Reading the mutants of an antibody against a copper chaperone

The target, a copper chaperone from Flavobacteriaceae: MRTTFEFQPKKSGINERALLDKLHNLPNIWNTTLDMDNASISFEYLTTSDLEVVRRELHELGCSVINDTGRFDIPENHP

The starting antibody Fv: VH: QVQLQQPGAEVVKPGASVRLSCKASGYNVLYYDLNWVKQRPGQGLEWIGNIAFYSGKTNHNEKFKSKATLTADTSSSTAYMQLSSLTSDDSAVYYCARISSTFSEFAYWGQGTTLTVSS VL: DVQMTQSPASLSVSVGETVTITCRASENINNNLAWYQQKQGKSPQLLVYAASNLAAGVPSRFSGSGSGTQYSLKINSLQSEDFGSYYCQHYMPPTRTFGSGTKLEIK

Co-folded model of the target and the binder:
């Protein structure tokens, strides 16, 4: 499954390298894409538990997830 | 513009190895995995695997796990696939492909490298 | 392993006819399905993503539909440039599987 998280960074901005390091070290996460202009990440995941791991790790990096717009198992989030 | 550049043809002998290349341009390669696809003459498409430029992490179709070794060089924006112990079954067109920014479908394709394994 | 069963294997039709190609997955793929067109000697090109969304520049005579395990590509008012091969593909991570393909020949 693939999804997109939109997030709200802290005022100090986002450490792009820390984001990429974190996501690439997570099990069951693949094909991470980053759109810094729109403050969003997209990634492939195995289970819904993996989504919550990503959400938590982003939060620890100062990025609060505000929307999940890419999940196909939530029809109102499809473009 | 996203572009994936591949050499047009390679001819090799049975039992040898070959390294195929795919040079990416027009995007940040650290953000996207590079995928490889096989198509034998007159046959369908088979996904081989992918590699992340950032980490070197790979996933393989189990069928190709021992046949294909995937590597990437971020400084040249080039992904590589080494095929070992070549047989006539390895004669095919090999594509590289990249996903779209939002979903996992292959939105961008290289032109393909035609590999011919012949004595 | 998610298996993809695509039918028909080949189809011979006239310009102006309507064509439907089907793809069945061995398990629910949650609309993680794409359709590609490949003309002879060329790379595949994306037609449809997420089961029903047309890729940019794809004519509106193409449409994708389906859910769960059953998916279809429909071509209305077939044009001469539509001949070639068509492939479905699931992209349920971490793997991907293509259907066996449908060769569309214009009668």
């Amino acid at each position: 499954m693939r999804t997109t998280f939109e997030f709200q960074p802290k005022k100090s901005g986002i450490n792009e390298r820390a984001l990429l390091d974190k996501l690439h070290n997570l099990p069951n996460i693949w094909n991470t894409t980053l759109d810094m202009d729109n403050a969003s990440i997209s990634f492939e995941y195995l289970t819904t538990s993996d989504l919550e791991v990503v959400r938590r790790e982003l939060h620890e990096l100062g990025c609060s997830v505000i929307n999940d717009t890419g999940r196909f198992d939530i029809p109102e989030n499809h473009p | 513009q996203v572009q994936l550049q591949q050499p047009g043809a390679e001819v090799v002998k049975p039992g040898a190895s070959v390294r195929l290349s795919c040079k990416a341009s027009g995007y940040n390669v650290l953000y996207y995995d590079l995928n490889w696809v096989k198509q034998r003459p007159g046959q369908g498409l088979e996904w081989i695997g992918n590699i992340a430029f950032y980490s070197g992490k790979t996933n393989h179709n189990e069928k190709f796990k021992s046949k294909a070794t995937l590597t990437a060089d971020t400084s040249s924006s080039t992904a590589y696939m080494q095929l070992s112990s070549l047989t006539s079954d390895d004669s095919a067109v090999y594509y590289c492909a990249r996903i779209s920014s939002t979903f996992s479908e292959f939105a961008y394709w290289g032109q393909g490298t035609t590999l011919t394994v012949s004595s | 392993d998610v298996q993809m069963t695509q039918s028909p294997a080949s189809l011979s039709v006239s310009v102006g006819e309507t064509v439907t190609i089907t793809c069945r997955a061995s398990e629910n793929i949650n609309n993680n399905l794409a359709w590609y067109q490949q003309k002879q000697g060329k790379s595949p090109q994306l037609l449809v993503y997420a089961a029903s969304n047309l890729a940019a520049g794809v004519p509106s005579r193409f449409s994708g539909s389906g859910s769960g395990t059953q998916y279809s590509l429909k071509i209305n008012s077939l044009q001469s440039e539509d001949f070639g091969s068509y492939y479905c593909q699931h992209y349920m991570p971490p793997t991907r599987t293509f259907g066996s393909g449908t060769k569309l020949e214009i009668k």

Residues are numbered sequentially along each chain, without an antibody numbering scheme. Every structure and binding change here is a computational prediction, not an observation.

The site spans a helical stretch of the target (Glu16 to His24), a loop carrying Trp30 and Asn31, and strands bearing Arg2, Thr33, Leu34 and Glu44. Heavy Tyr31 and Tyr54 lie against the helix, heavy CDR-H3 reaches the strands, and light CDR-L3 meets Trp30 and Glu44. Each mutant is made from and compared with the template, the best design so far.

Q: Would you expect heavy F103E with light R96K to help this binder engage the target?

A: No, predicted engagement is about the same, so the template stays. Heavy Phe103 only grazes target Arg2, whereas Glu103 forms a salt bridge with target Arg71. Light Lys96, still positive, keeps the salt bridge to target Glu44. Other contacts come and go, including the loss of heavy Tyr31's packing on target Leu20. A new salt bridge need not bring a net gain.

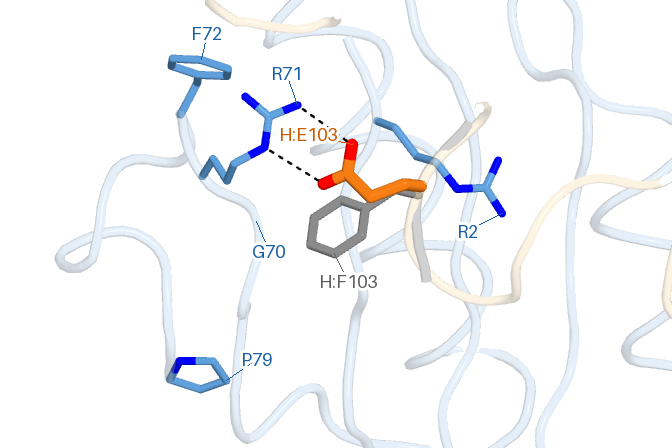
Heavy F103E near target Arg2 and Arg71, with the old side chain gray, the new one orange and target residues blue. In every panel, a dashed line is a polar contact in that particular model; the discussion ignores those that don't recur across predictions.

Q: What happens to binding with heavy Y31W and Y32L?

A: It likely falls sharply. In the template, heavy Tyr31 hydrogen-bonds to target Glu16 and packs against Glu16, Leu20 and Leu34, while heavy Tyr32 rests on target Thr33. The mutant cannot be placed reliably. Tryptophan is bulkier and lacks the hydroxyl, and leucine lacks the flat ring, so either could spoil the fit.

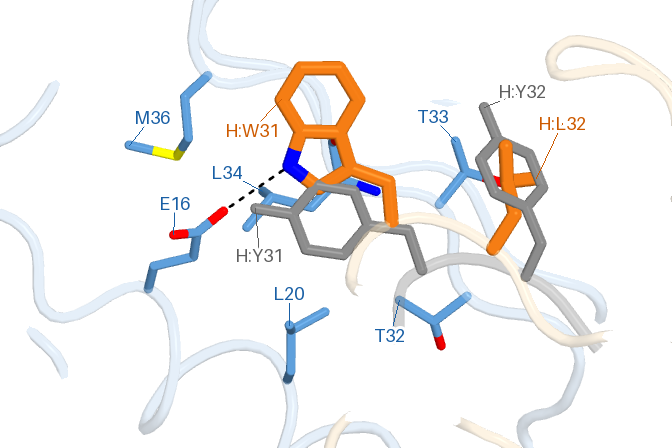
Heavy Y31W and Y32L with target Glu16, Leu20, Thr33 and Leu34.

Q: Heavy N28H with light N32W would impair recognition of the target. True?

A: True, predicted recognition is greatly impaired. Heavy Asn28 in CDR-H1 only brushes target Glu16, and light Asn32 in CDR-L1 only brushes target Met1. With rings in their place, no dependable complex emerges. Such faint contacts do not explain so large a loss.

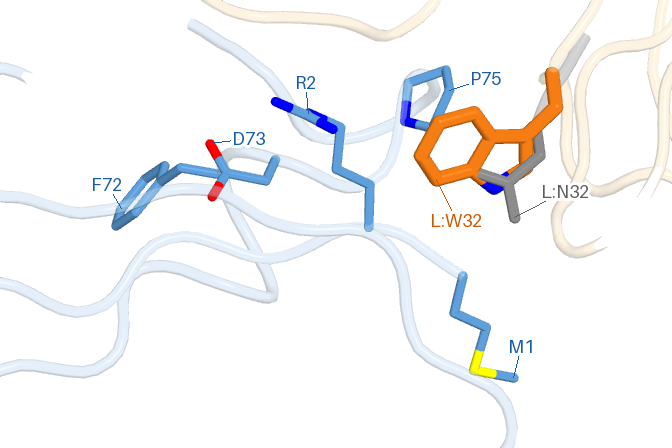
Light N32W near target Met1, Arg2 and Phe72.

Q: Does the mutant with heavy F103E and light N32Q lose affinity?

A: Yes, predicted affinity drops. Both original residues sit at the fringe, near the target's N-terminus, and the mutant's placement is uncertain. Glu103 was tolerated alongside light R96K, which casts suspicion on the longer Gln32, though neither mutation is tested alone.

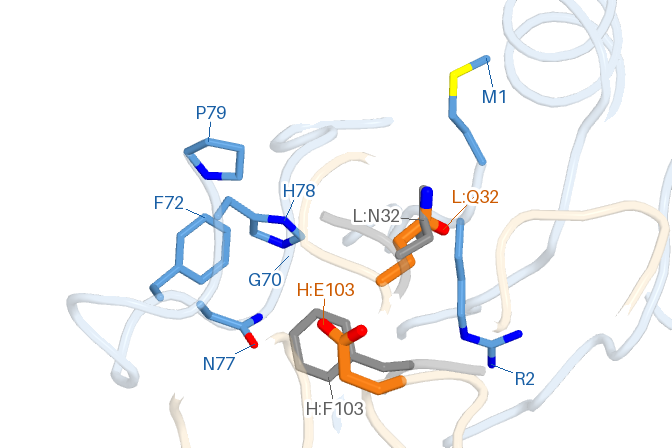
Heavy F103E and light N32Q near target Met1, Arg2 and Phe72.

Q: Would you expect heavy N35V with A52D to help engagement?

A: No, it should hinder engagement severely. Heavy Asn35 has no stable target contact, and heavy Ala52 in CDR-H2 lies just within reach of target His24. The mutant finds no convincing position. Valine may disturb support for the loops, or aspartate may put charge in a tight space, but the contacts cannot tell us.

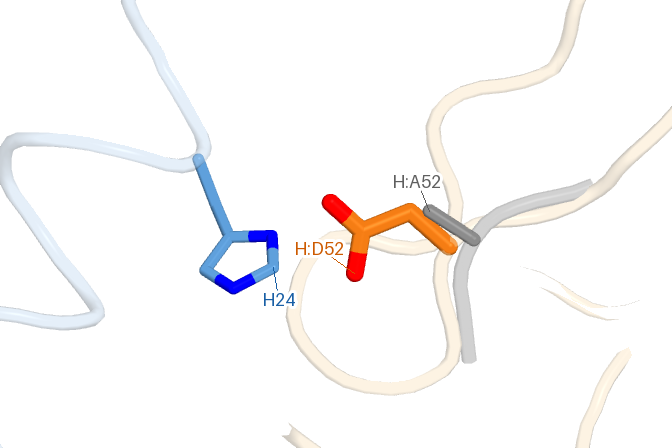
Heavy A52D beside target His24.

Q: What happens to binding with heavy Y31D and Y32H?

A: It likely goes down. Heavy His32 still packs on target Thr33. Heavy Asp31 touches target Leu34 and makes a backbone hydrogen bond with Thr33, but it sets a negative charge beside Glu16, where tyrosine offered a hydrogen bond. That repulsion plausibly outweighs new CDR-H2 contacts with target His24, Leu26 and Trp30.

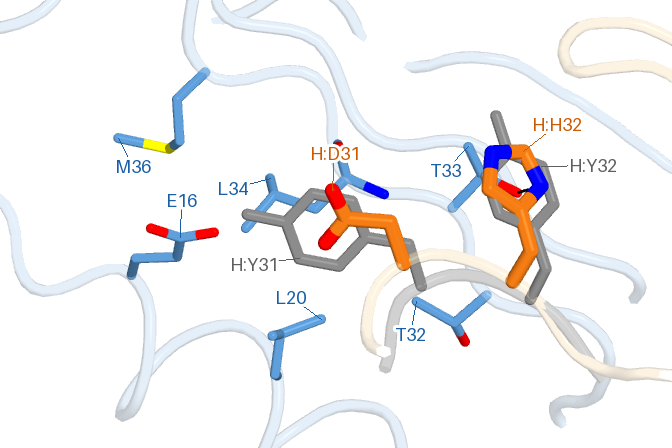
Heavy Y31D and Y32H with target Glu16, Thr33 and Leu34.

Q: Heavy F103E with light N32E would impair recognition. True?

A: True, recognition is predicted to suffer. Two acids replace residues that scarcely touch target Arg2 and Met1. An arginine nearby might seem inviting, yet no trustworthy arrangement results. Every mutant so far that alters light Asn32 has fallen behind, although always with a second mutation.

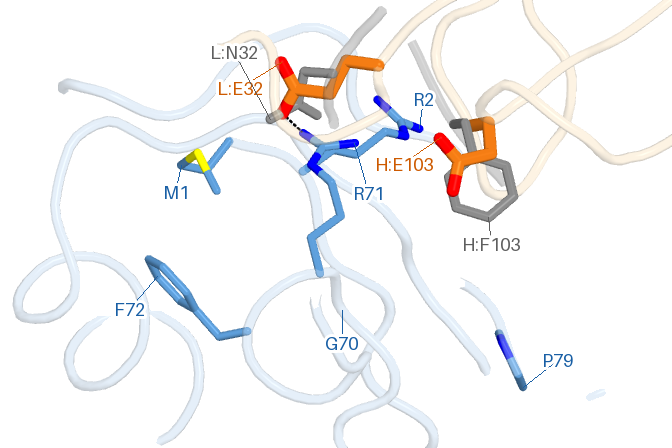
Heavy F103E and light N32E near target Met1, Arg2 and Arg71.

Q: Does the mutant with heavy Y31R and light R96Y lose affinity?

A: Yes, the predicted loss is large, and the binding mode is unresolved. Arginine could in principle pair with target Glu16, but it cannot reproduce the ring of heavy Tyr31 against target Leu20 and Leu34. Light Tyr96, being neutral, cannot keep the salt bridge to target Glu44. Either could be costly.

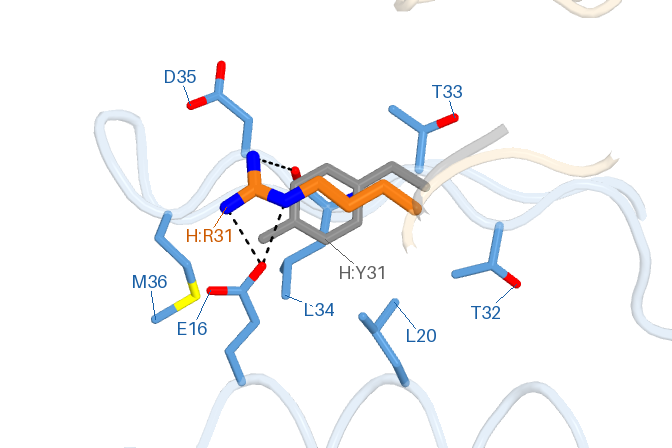
Heavy Y31R with target Glu16, Leu20 and Leu34.

Q: Would you expect heavy K57R with F103V to help engagement?

A: Yes, it should help, and this mutant becomes the template. Heavy Lys57 in CDR-H2 only skims the target, whereas Arg57 hydrogen-bonds to the backbone of target Leu26 and Ile29. Its broad guanidinium group suits a loop's exposed carbonyls. Heavy Val103 stays as marginal as phenylalanine was. Heavy Tyr54 also gains a hydrogen bond to target Arg17, while heavy Tyr31 loses packing on Glu16. Arg57 looks the likelier contributor, but the mutations are not separated.

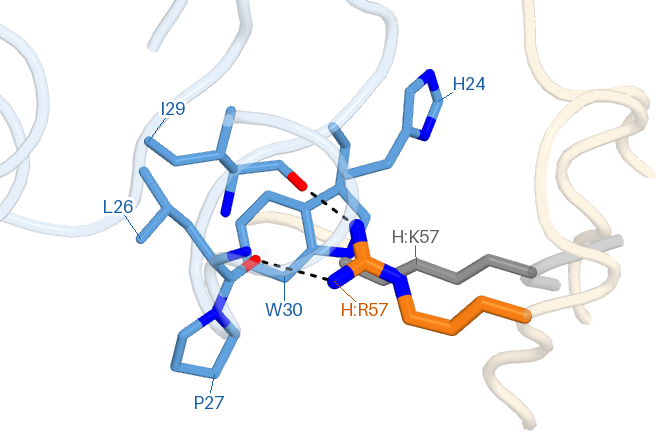
Heavy K57R with target His24, Leu26 and Ile29.

Q: What happens to binding with heavy Y31S and R57M?

A: It likely drops steeply, and no clear docking remains. Serine is probably too short to replace heavy Tyr31's hydrogen bond to target Glu16 or its packing on Leu20, Thr33 and Leu34. Methionine's side chain cannot donate the hydrogen bonds that heavy Arg57 gives the target loop.

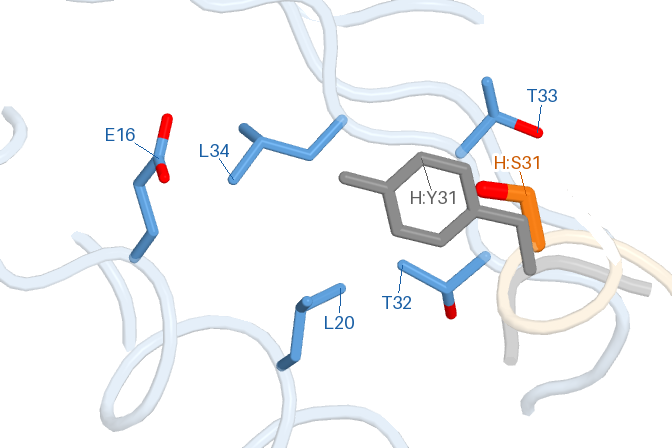
Heavy Y31S with target Glu16, Leu20, Thr33 and Leu34.

Q: Heavy Y31F with I99E would impair recognition. True?

A: True, predicted recognition is far weaker, with no reliable placement. Phenylalanine keeps the ring of heavy Tyr31 but lacks the hydroxyl for target Glu16. Heavy Ile99 in CDR-H3 packs against target Arg2 and Asn31, and glutamate there may bury a charge. The hydroxyl alone therefore cannot be blamed.

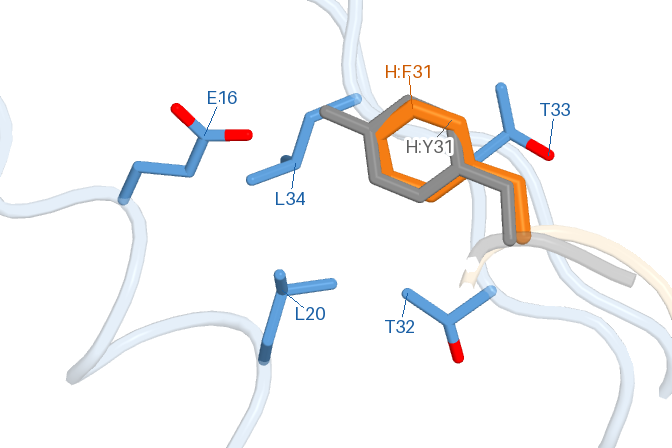
Heavy Y31F, with the mutant overlaid on the template's pose, near target Glu16, Leu20 and Leu34.

Q: Does the mutant with heavy R57K and light N32E lose affinity?

A: Yes, it is expected to lose affinity. Heavy Lys57 hydrogen-bonds to the backbone of target His24 instead of Leu26 and Ile29, and light Glu32 remains on the margin by target Met1. The binder shifts, and light Arg96 loses its salt bridge to target Glu44. This fits a preference for arginine at heavy 57, though Glu32 may share the blame.

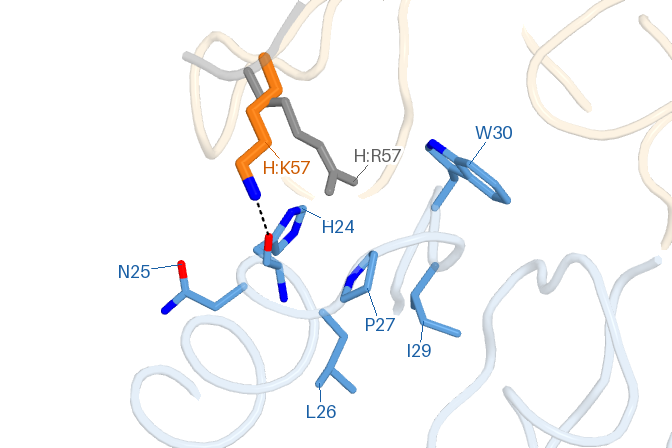
Heavy R57K with target His24, Leu26 and Ile29.

Q: Would you expect heavy S55H with light Y91A to help engagement?

A: No, it should hinder it. Heavy Ser55 hardly reaches target His24, while His55 packs against it and hydrogen-bonds to its backbone. However, light Tyr91 in CDR-L3 hydrogen-bonds to target Glu44 in the template, and alanine makes no lasting contact. The loss at Glu44 may outweigh the gain at the helix.

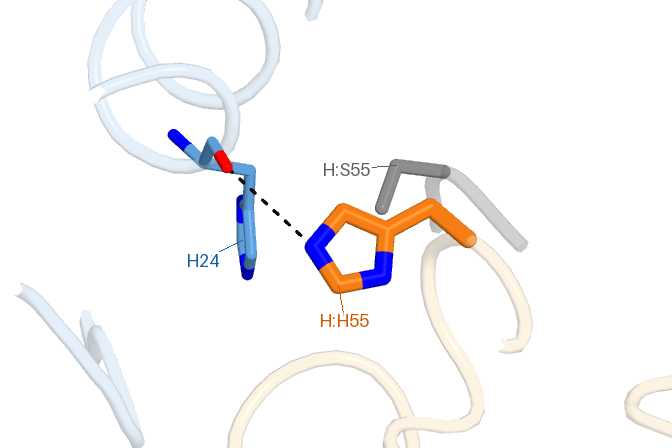
Heavy S55H beside target His24.

Q: What happens to binding with heavy S101F and light P94R?

A: It likely rises greatly, and this mutant becomes the template. Heavy Ser101 in CDR-H3 offers only a backbone hydrogen bond with target Arg2. Phe101 keeps it, adds backbone hydrogen bonds with Thr33 and Ser42, and packs across target Thr4, Thr33, Leu34, Asp35, Ser40, Ile41 and Ser42. Many of these side chains are short, which probably leaves room for a ring to lie on the strands.

Light Arg94 packs on target Trp30, as proline did. Heavy Leu30 takes over target Leu20 from heavy Tyr31, which regains packing on Glu16 and forms a backbone-to-backbone hydrogen bond with Leu34. The contacts point to Phe101, though Arg94 may contribute.

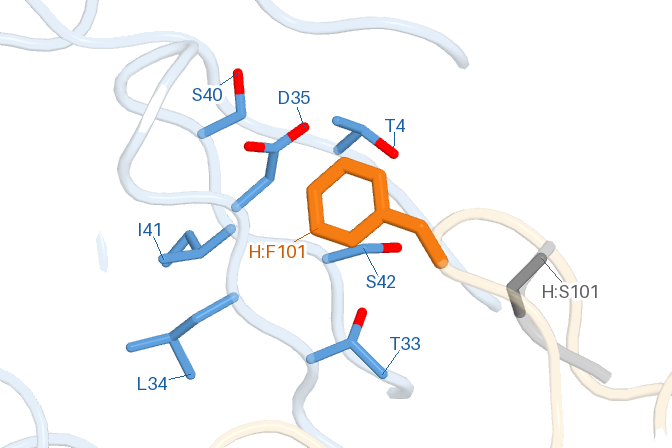
Heavy S101F with target Thr4, Thr33, Leu34, Asp35, Ser40, Ile41 and Ser42.

Q: Heavy N28D with Y32W would impair recognition. True?

A: True, the predicted impairment is large. Heavy Asp28 loses asparagine's faint contact with target Glu16, a like charge. Heavy Trp32 still packs on target Thr33, but its neighbors rearrange: heavy Leu30 leaves target Leu20, and heavy Tyr31 returns to Leu20 while losing its backbone bond to Leu34 and its packing on Met36. Bulk or charge may have displaced CDR-H1.

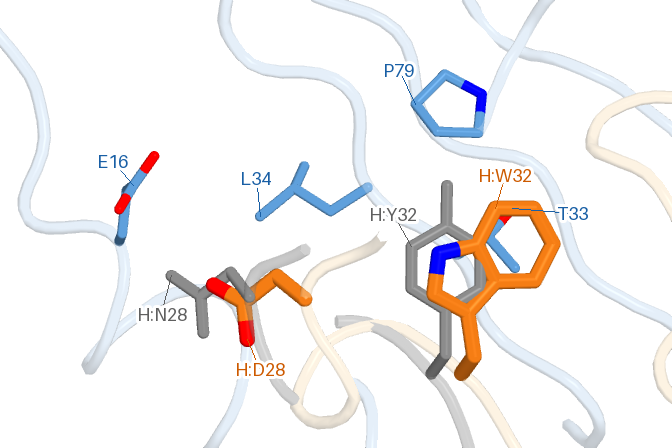
Heavy Y32W and N28D with target Glu16, Thr33 and Leu34.

Q: Does the mutant with heavy D33W and I99F lose affinity?

A: Yes, it is predicted to lose a great deal, and its position on the target is doubtful. In the template, heavy Asp33 sits just short of target His24 and Asn31, and heavy Ile99 packs on target Thr33. Two aromatic side chains may overcrowd this central region.

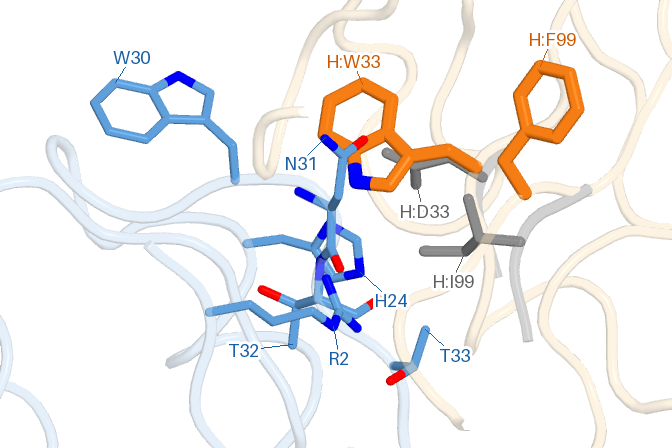
Heavy D33W and I99F, with the mutant overlaid on the template's pose, near target His24, Asn31 and Thr33.

The best design carries heavy K57R, S101F and F103V with light P94R, and is predicted to bind far better than the start, with a confidently modelled interface: VH: QVQLQQPGAEVVKPGASVRLSCKASGYNVLYYDLNWVKQRPGQGLEWIGNIAFYSGRTNHNEKFKSKATLTADTSSSTAYMQLSSLTSDDSAVYYCARISFTVSEFAYWGQGTTLTVSS VL: DVQMTQSPASLSVSVGETVTITCRASENINNNLAWYQQKQGKSPQLLVYAASNLAAGVPSRFSGSGSGTQYSLKINSLQSEDFGSYYCQHYMPRTRTFGSGTKLEIK

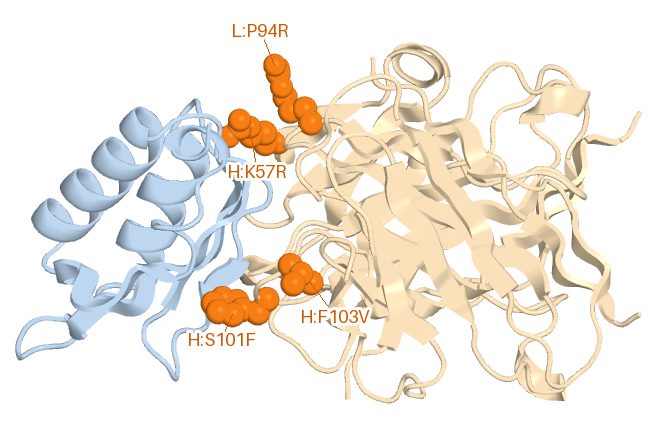
The final complex, with the target pale blue, the binder pale orange and side chains that differ from the start as orange spheres.

What does this target want? The predictions favor an aromatic ring at heavy 101, lying across the target strands around Thr33 and Ser42. They favor tyrosine at heavy 31, combining a hydrogen bond to target Glu16 with packing on Leu34, and they retain heavy Tyr32 on target Thr33 and heavy Tyr54 against Leu20, Asp21 and His24. Target Glu44 is served by a positive side chain at light 96 and a hydrogen bond from heavy Ser104, while light 93 and 94 cover target Trp30. Arginine is favored at heavy 57, though its bonds to the loop are not among the final model's main contacts.

The predictions disfavor acids near target Glu16, extra bulk at heavy 32, 33 and 99, and the loss of partners for target Glu44. Light Asn32 and Tyr91 and heavy Asn35 and Ala52 also seem best left alone. Since the mutations all come in pairs, each preference is an inference.